The target was prefoldin subunit 4 from Magnoliopsida: MQQGGGSESEVTWEDQQNINKFSRLNNRFHELEDEIRTAKETNDNLEDASNELILSDDDVIRFQIGEVFAHIPKEEVEGRLEQMKEENVEHLKKLEEEKDSIVAQMAELKKILYGKFKDSINLEDD

The starting binder was a nanobody, numbered sequentially along its chain: QVQLVESGGGLVQAGGSLRLSCAASGRTDSIKIMGWFRQAPGKEREFVAAIRLLLGIEYYADSVKGRFTISRDNAKNTVYLQMNSLKPEDTAVYYCAARDPYSTNIGSRSKYDYWGQGTQVTVSS

The two are predicted to dock like this:
Amino acid sequence: MQQGGGSESEVTWEDQQNINKFSRLNNRFHELEDEIRTAKETNDNLEDASNELILSDDDVIRFQIGEVFAHIPKEEVEGRLEQMKEENVEHLKKLEEEKDSIVAQMAELKKILYGKFKDSINLEDD
Amino acid sequence: QVQLVESGGGLVQAGGSLRLSCAASGRTDSIKIMGWFRQAPGKEREFVAAIRLLLGIEYYADSVKGRFTISRDNAKNTVYLQMNSLKPEDTAVYYCAARDPYSTNIGSRSKYDYWGQGTQVTVSS
Repeated sequence: MQQGGGSESEVTWEDQQNINKFSRLNNRFHELEDEIRTAKETNDNLEDASNELILSDDDVIRFQIGEVFAHIPKEEVEGRLEQMKEENVEHLKKLEEEKDSIVAQMAELKKILYGKFKDSINLEDD
Repeated sequence: QVQLVESGGGLVQAGGSLRLSCAASGRTDSIKIMGWFRQAPGKEREFVAAIRLLLGIEYYADSVKGRFTISRDNAKNTVYLQMNSLKPEDTAVYYCAARDPYSTNIGSRSKYDYWGQGTQVTVSS
């Protein structure tokens, strides 16, 4: 007696876990793209501030820090900006590494799922 | 698109104080610097003050240093200009301005992409 549901489009538990993992990775990938864009914008902002500081004749720079205002020597501001740039570059490096790892994992899942489901599944953005 | 709306202008005696406000709305996440310019009758619009919204670094024209203070409240997308020890030569229309492009010359009006309609400040003797 032939059982219904013997087609190759049948989804096993393992297939469902791979599809769910791909979906989670895809969501994290897009979050990472936004975070990377923000980190690059922050780097540009810090670079612009450093360049403007080079052109300044002021010995002391005024800041608003929360609800507090401060006057900080120019050379200290230069040091703070350099430290923030170094931290942001390290942050961006970690984000790019995570992105590379996710891309590799998604590529492996694509190989498995397209290998089984062929044209029955679409794992492409856009 | 960003919209800037100024408030707080008015008439004040020399030596007095005023506080201007500028509320930003629209796509405010792209704005990195906000500031104030002013234009007296017959003169070109001139830089007054600016602040980097992320870093809090303040910039001032020489003519207002020590008398004016710029501040921001990022939660409200608003910047303020506290004007103390006002002089008749401070009389002008004050414009809020905002920019996205990263470049030097923070006081150059050509670098600002968004402008408010202006608020009149009049300082009488």

All structures and effects on binding reported here came from calculation, and none was measured.

## Design 1: CDR2 and CDR3

L55K+T104A+I106V was predicted to bind far worse than the starting nanobody. Binder L55 had rested against target L46 and M84, T104 against target N51 and L55, and I106 against target E52. Placing lysine among nonpolar residues may have been costly, but no reliable pose emerged to show this.

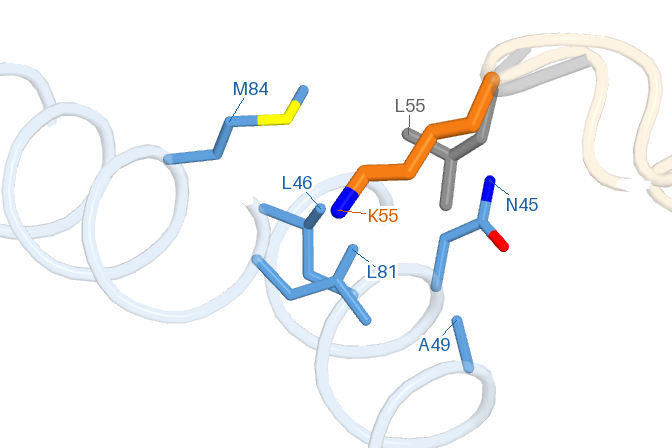
L55K overlaid on the earlier pose near target L46 and M84, with the old side chain gray, the new one orange and target residues blue. In every panel, a dashed line is a polar contact in that particular model; the text follows the consensus of the predictions, so the two can differ.

## Design 2: two amides

E58N+Y102Q lowered predicted affinity. In CDR2, E58 had formed a salt bridge with target R62, while Y102 in CDR3 had lain along target D44, N45 and D48. The variant could not be placed with confidence, leaving its contacts unknown.

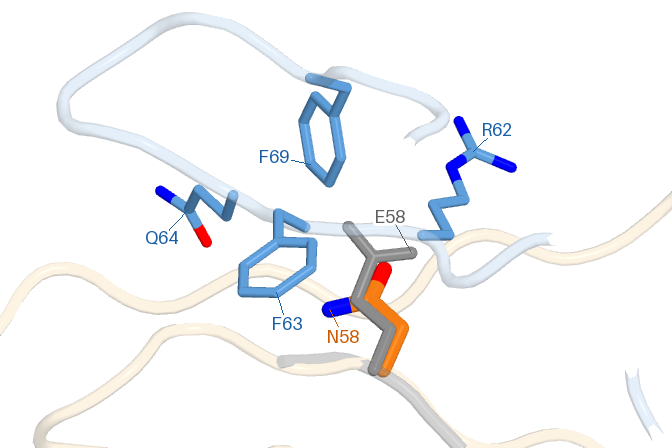
E58N beside target R62, F63, Q64 and F69.

## Design 3: position 58 alone

E58L was favored by the calculation and became the working design. Leucine gave up the salt bridge to target R62 and a hydrogen bond to target Q64, but kept the backbone pairing with R62 and the packing against target R62, F63 and F69. Its nonpolar side chain probably suited the two aromatic rings better than a carboxylate did.

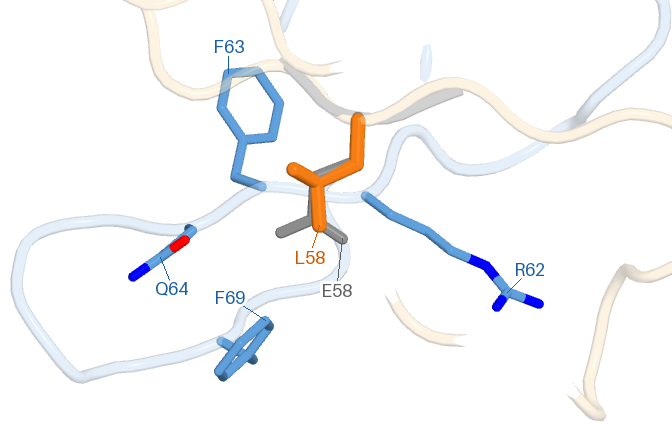
E58L among target R62, F63, Q64 and F69.

## Design 4: facing the target helix

Predicted affinity was higher with L54F+Y102R+S103G, and all three substitutions were carried forward. Whereas L54 in CDR2 had only grazed target N45, phenylalanine covered T42, N45 and L46 of that helix. Y102 had packed against target D44; arginine formed salt bridges with both D44 and D48, and the G103 backbone hydrogen-bonded to D48. Together these gains apparently outweighed losses that included the salt bridge from binder R52 to target D48.

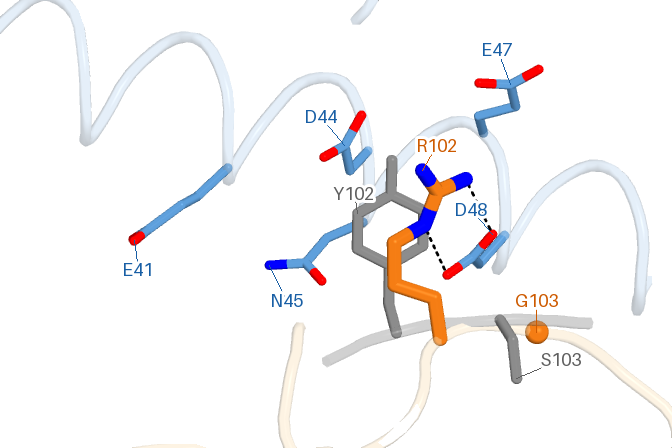
Y102R+S103G beside target D44, N45 and D48.

## Design 5: neighbors in CDR2

L58I+Y59R was predicted to bind worse than the working design. Isoleucine retained leucine's contacts, while R59 replaced tyrosine's packing against target E52 with a salt bridge. Binder T104 and N105 lost contacts with E52, suggesting that the new charge pair came at the expense of CDR3.

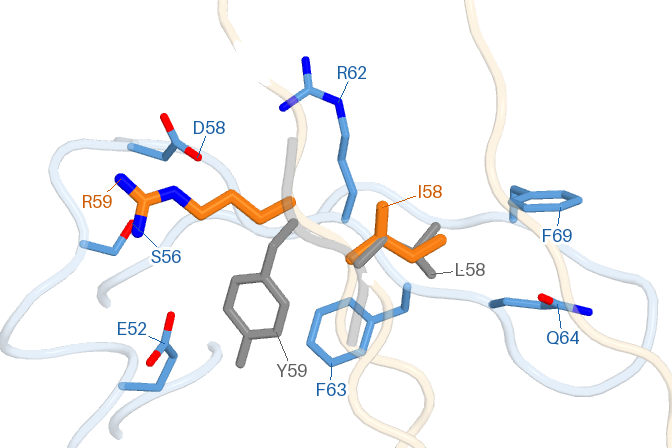
L58I+Y59R with target E52, R62, F63 and F69.

## Design 6: two hydrophobic exchanges

The calculation strongly disfavored F54I+L58M. Isoleucine barely reached target N45 and lost the ring's contacts with target T42 and L46, while methionine kept most of leucine's contacts but not target Q64. Poorer coverage of the helix was a plausible cause, although neither substitution was isolated.

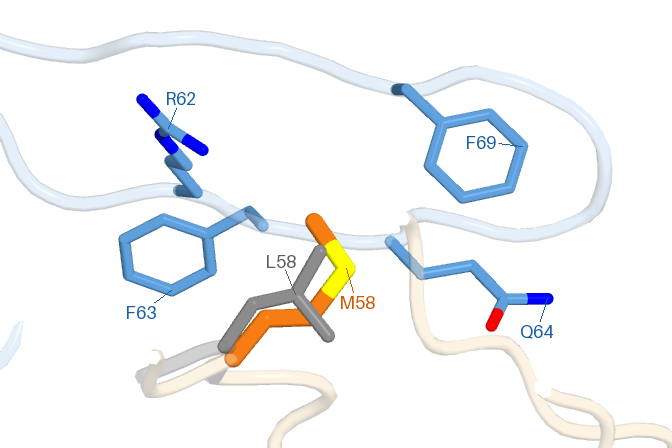
L58M beside target R62, F63, Q64 and F69.

## Design 7: three CDR2 side chains

R52I+F54L+I57V gave a much lower predicted affinity. Each substitution shrank a contacting side chain: R52 had met target D48 and A49, F54 the same helix, and I57 target F63. Without a dependable pose, the loss could not be traced to particular contacts.

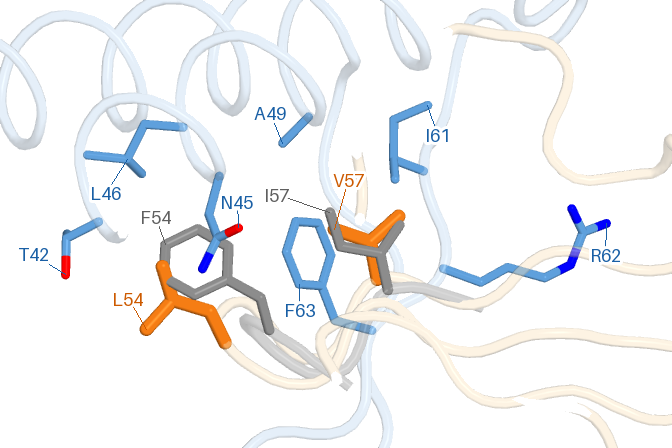
F54L+I57V near target T42, N45, L46 and F63.

## Design 8: the CDR2 glycine

G56T alone was predicted to bind far worse. The backbone hydrogen bond to target Q64 persisted, and threonine added packing against that residue, so the contacts did not explain the result. Glycine may have permitted a backbone conformation that a branched residue adopts poorly.

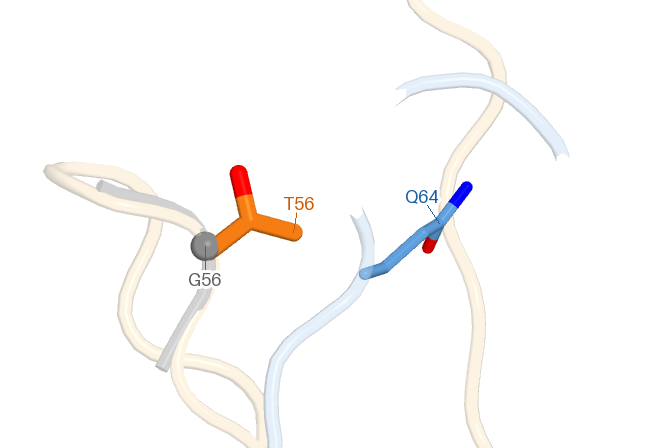
G56T next to target Q64.

## Design 9: branched residues in CDR2

F54L+L55T+L58V was heavily disfavored by the calculation. The original side chains had engaged the target helix around N45, target M84, and the target strand around F63, respectively. Trimming all three may have removed too much nonpolar surface, though the variant's placement was too uncertain to tell.

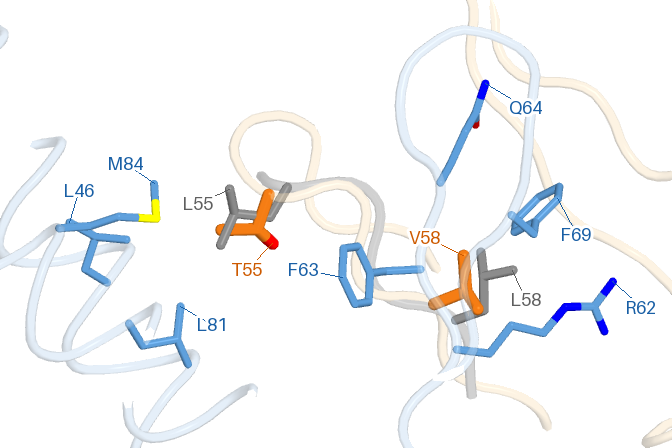
L55T+L58V with target L46, M84, F63 and F69.

## Design 10: two basic residues

Predicted affinity was far lower with K32N+R52I. In CDR1, asparagine hydrogen-bonded to target N45, which lysine had scarcely touched. However, I52 kept only target A49 of arginine's partners, and binder R102 lost its salt bridge to target D44 and its packing there and on D48. Weaker engagement of this acidic patch probably outweighed the new bond.

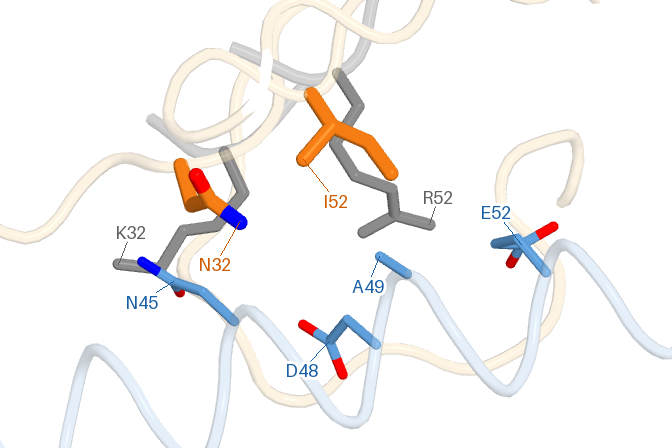
K32N+R52I beside target N45, D48 and A49.

## Design 11: positions 54, 56 and 102

F54M+G56R+R102Y was predicted to bind much worse. Methionine made only marginal contact with target N45, and tyrosine forfeited the salt bridges to target D44 and D48. R56 kept glycine's backbone bond and, like threonine earlier, added packing against target Q64. Any of the three could have contributed.

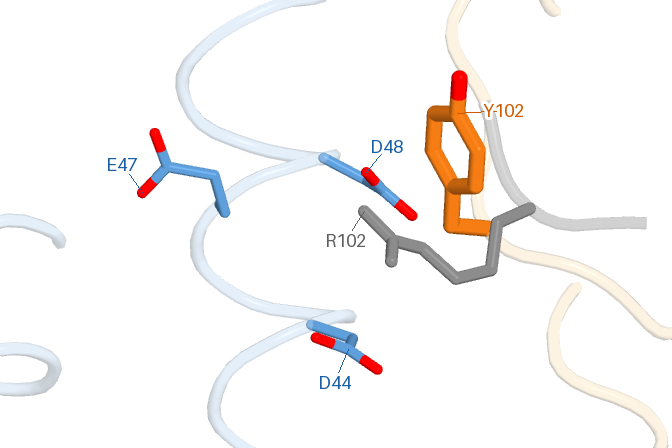
R102Y near target D44, E47 and D48.

## Design 12: position 52 alone

The calculation strongly disfavored R52H. Histidine contacted target N45 instead of D48 and A49, and binder F54 lost its own contact with N45. A shorter, mostly neutral ring was presumably a poor replacement for a long, positive side chain beside an acidic surface.

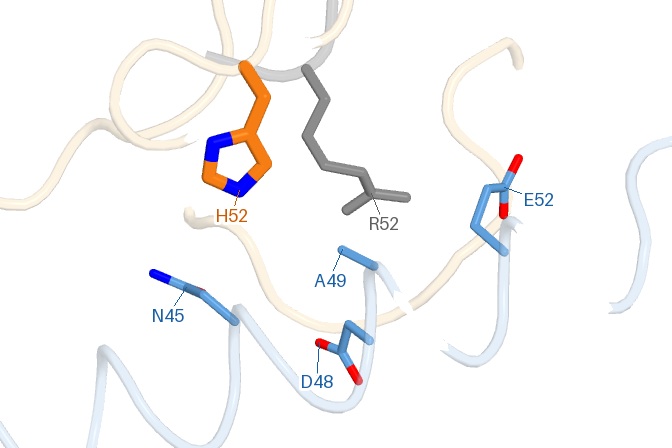
R52H among target N45, D48, A49 and E52.

## Design 13: neighbors in CDR3

N105G+I106V was predicted to bind better and became the working design. Glycine preserved asparagine's backbone hydrogen bond to target E52, while valine kept isoleucine's packing and added another backbone bond to E52. The smaller pair may have let the loop settle around the carboxylate.

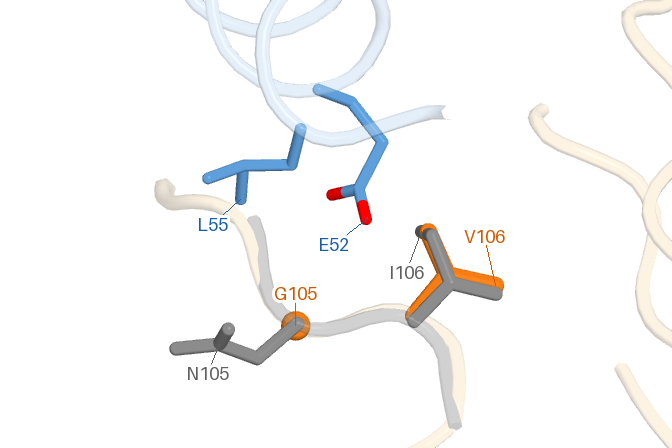
N105G+I106V beside target E52 and L55.

## Design 14: positions 52, 54 and 58

R52Y+F54L+L58T lowered predicted affinity sharply. Tyrosine hydrogen-bonded to the backbone of target D48 but lacked the salt bridge that R52 now made with target E52. L54 only brushed the helix, and T58 kept the backbone pairing without leucine's packing on the target strands. The added hydrogen bonds seemingly could not compensate.

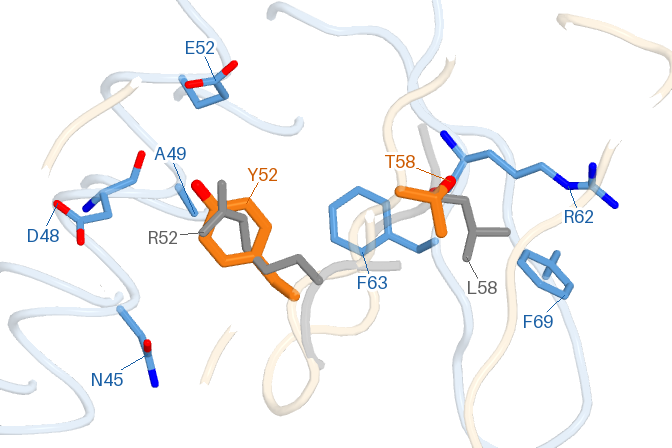
R52Y+L58T with target D48, E52, R62 and F63.

## Design 15: two CDR2 reversions

F54L+L58E was predicted to bind far worse. L54 lost the ring's contact with target L46, while E58 recovered the salt bridge to target R62 and traded packing on target Q64 for a hydrogen bond. This agreed with designs 3 and 4, without separating the two positions.

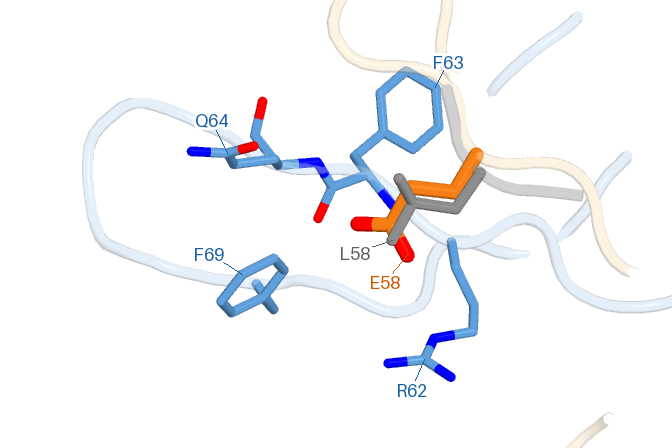
L58E beside target R62, F63, Q64 and F69.

## Design 16: position 102 alone

With R102Y, predicted affinity was much lower. Tyrosine lay against target E41 and D44 without arginine's salt bridges to target D44 and D48, and binder F54 lost contact with target N45 and L46. This single substitution supported a role for positive charge here, perhaps also in seating CDR2.

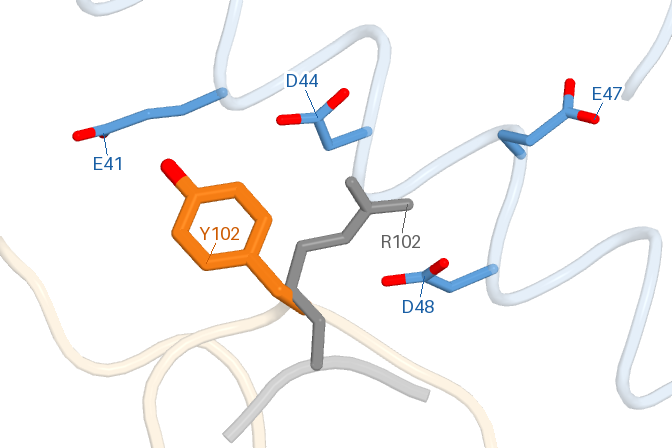
R102Y near target E41, D44 and D48.

## The resulting interface

Design 13 was the best overall and was predicted to bind far better than the start, with a confidently modelled interface. It carried L54F+E58L+Y102R+S103G+N105G+I106V: QVQLVESGGGLVQAGGSLRLSCAASGRTDSIKIMGWFRQAPGKEREFVAAIRLFLGILYYADSVKGRFTISRDNAKNTVYLQMNSLKPEDTAVYYCAARDPRGTGVGSRSKYDYWGQGTQVTVSS

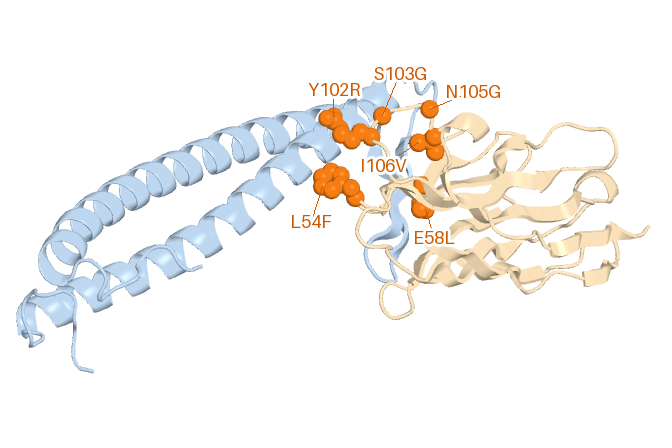
The final complex, with the target pale blue, the binder pale orange and side chains changed from the start as orange spheres.

The predictions favored a binder that engaged both the target's acidic helix and its strands. Along the helix, they preferred arginine at binder positions 52 and 102, facing target D44, D48 and E52, and phenylalanine at 54, covering target T42, N45 and L46. Small CDR3 residues, G103, G105 and V106, offered backbone hydrogen bonds to the acids, although these and F54 were tested only in combinations. At the strands, the calculation favored glycine at binder position 56 and leucine at 58, both paired with the target backbone, while binder L55 and I57 supplied nonpolar contacts with target M84 and F63.

The predictions argued against replacing either arginine, adding a side chain at 56, shrinking F54, or giving up leucine at 58 for a salt bridge.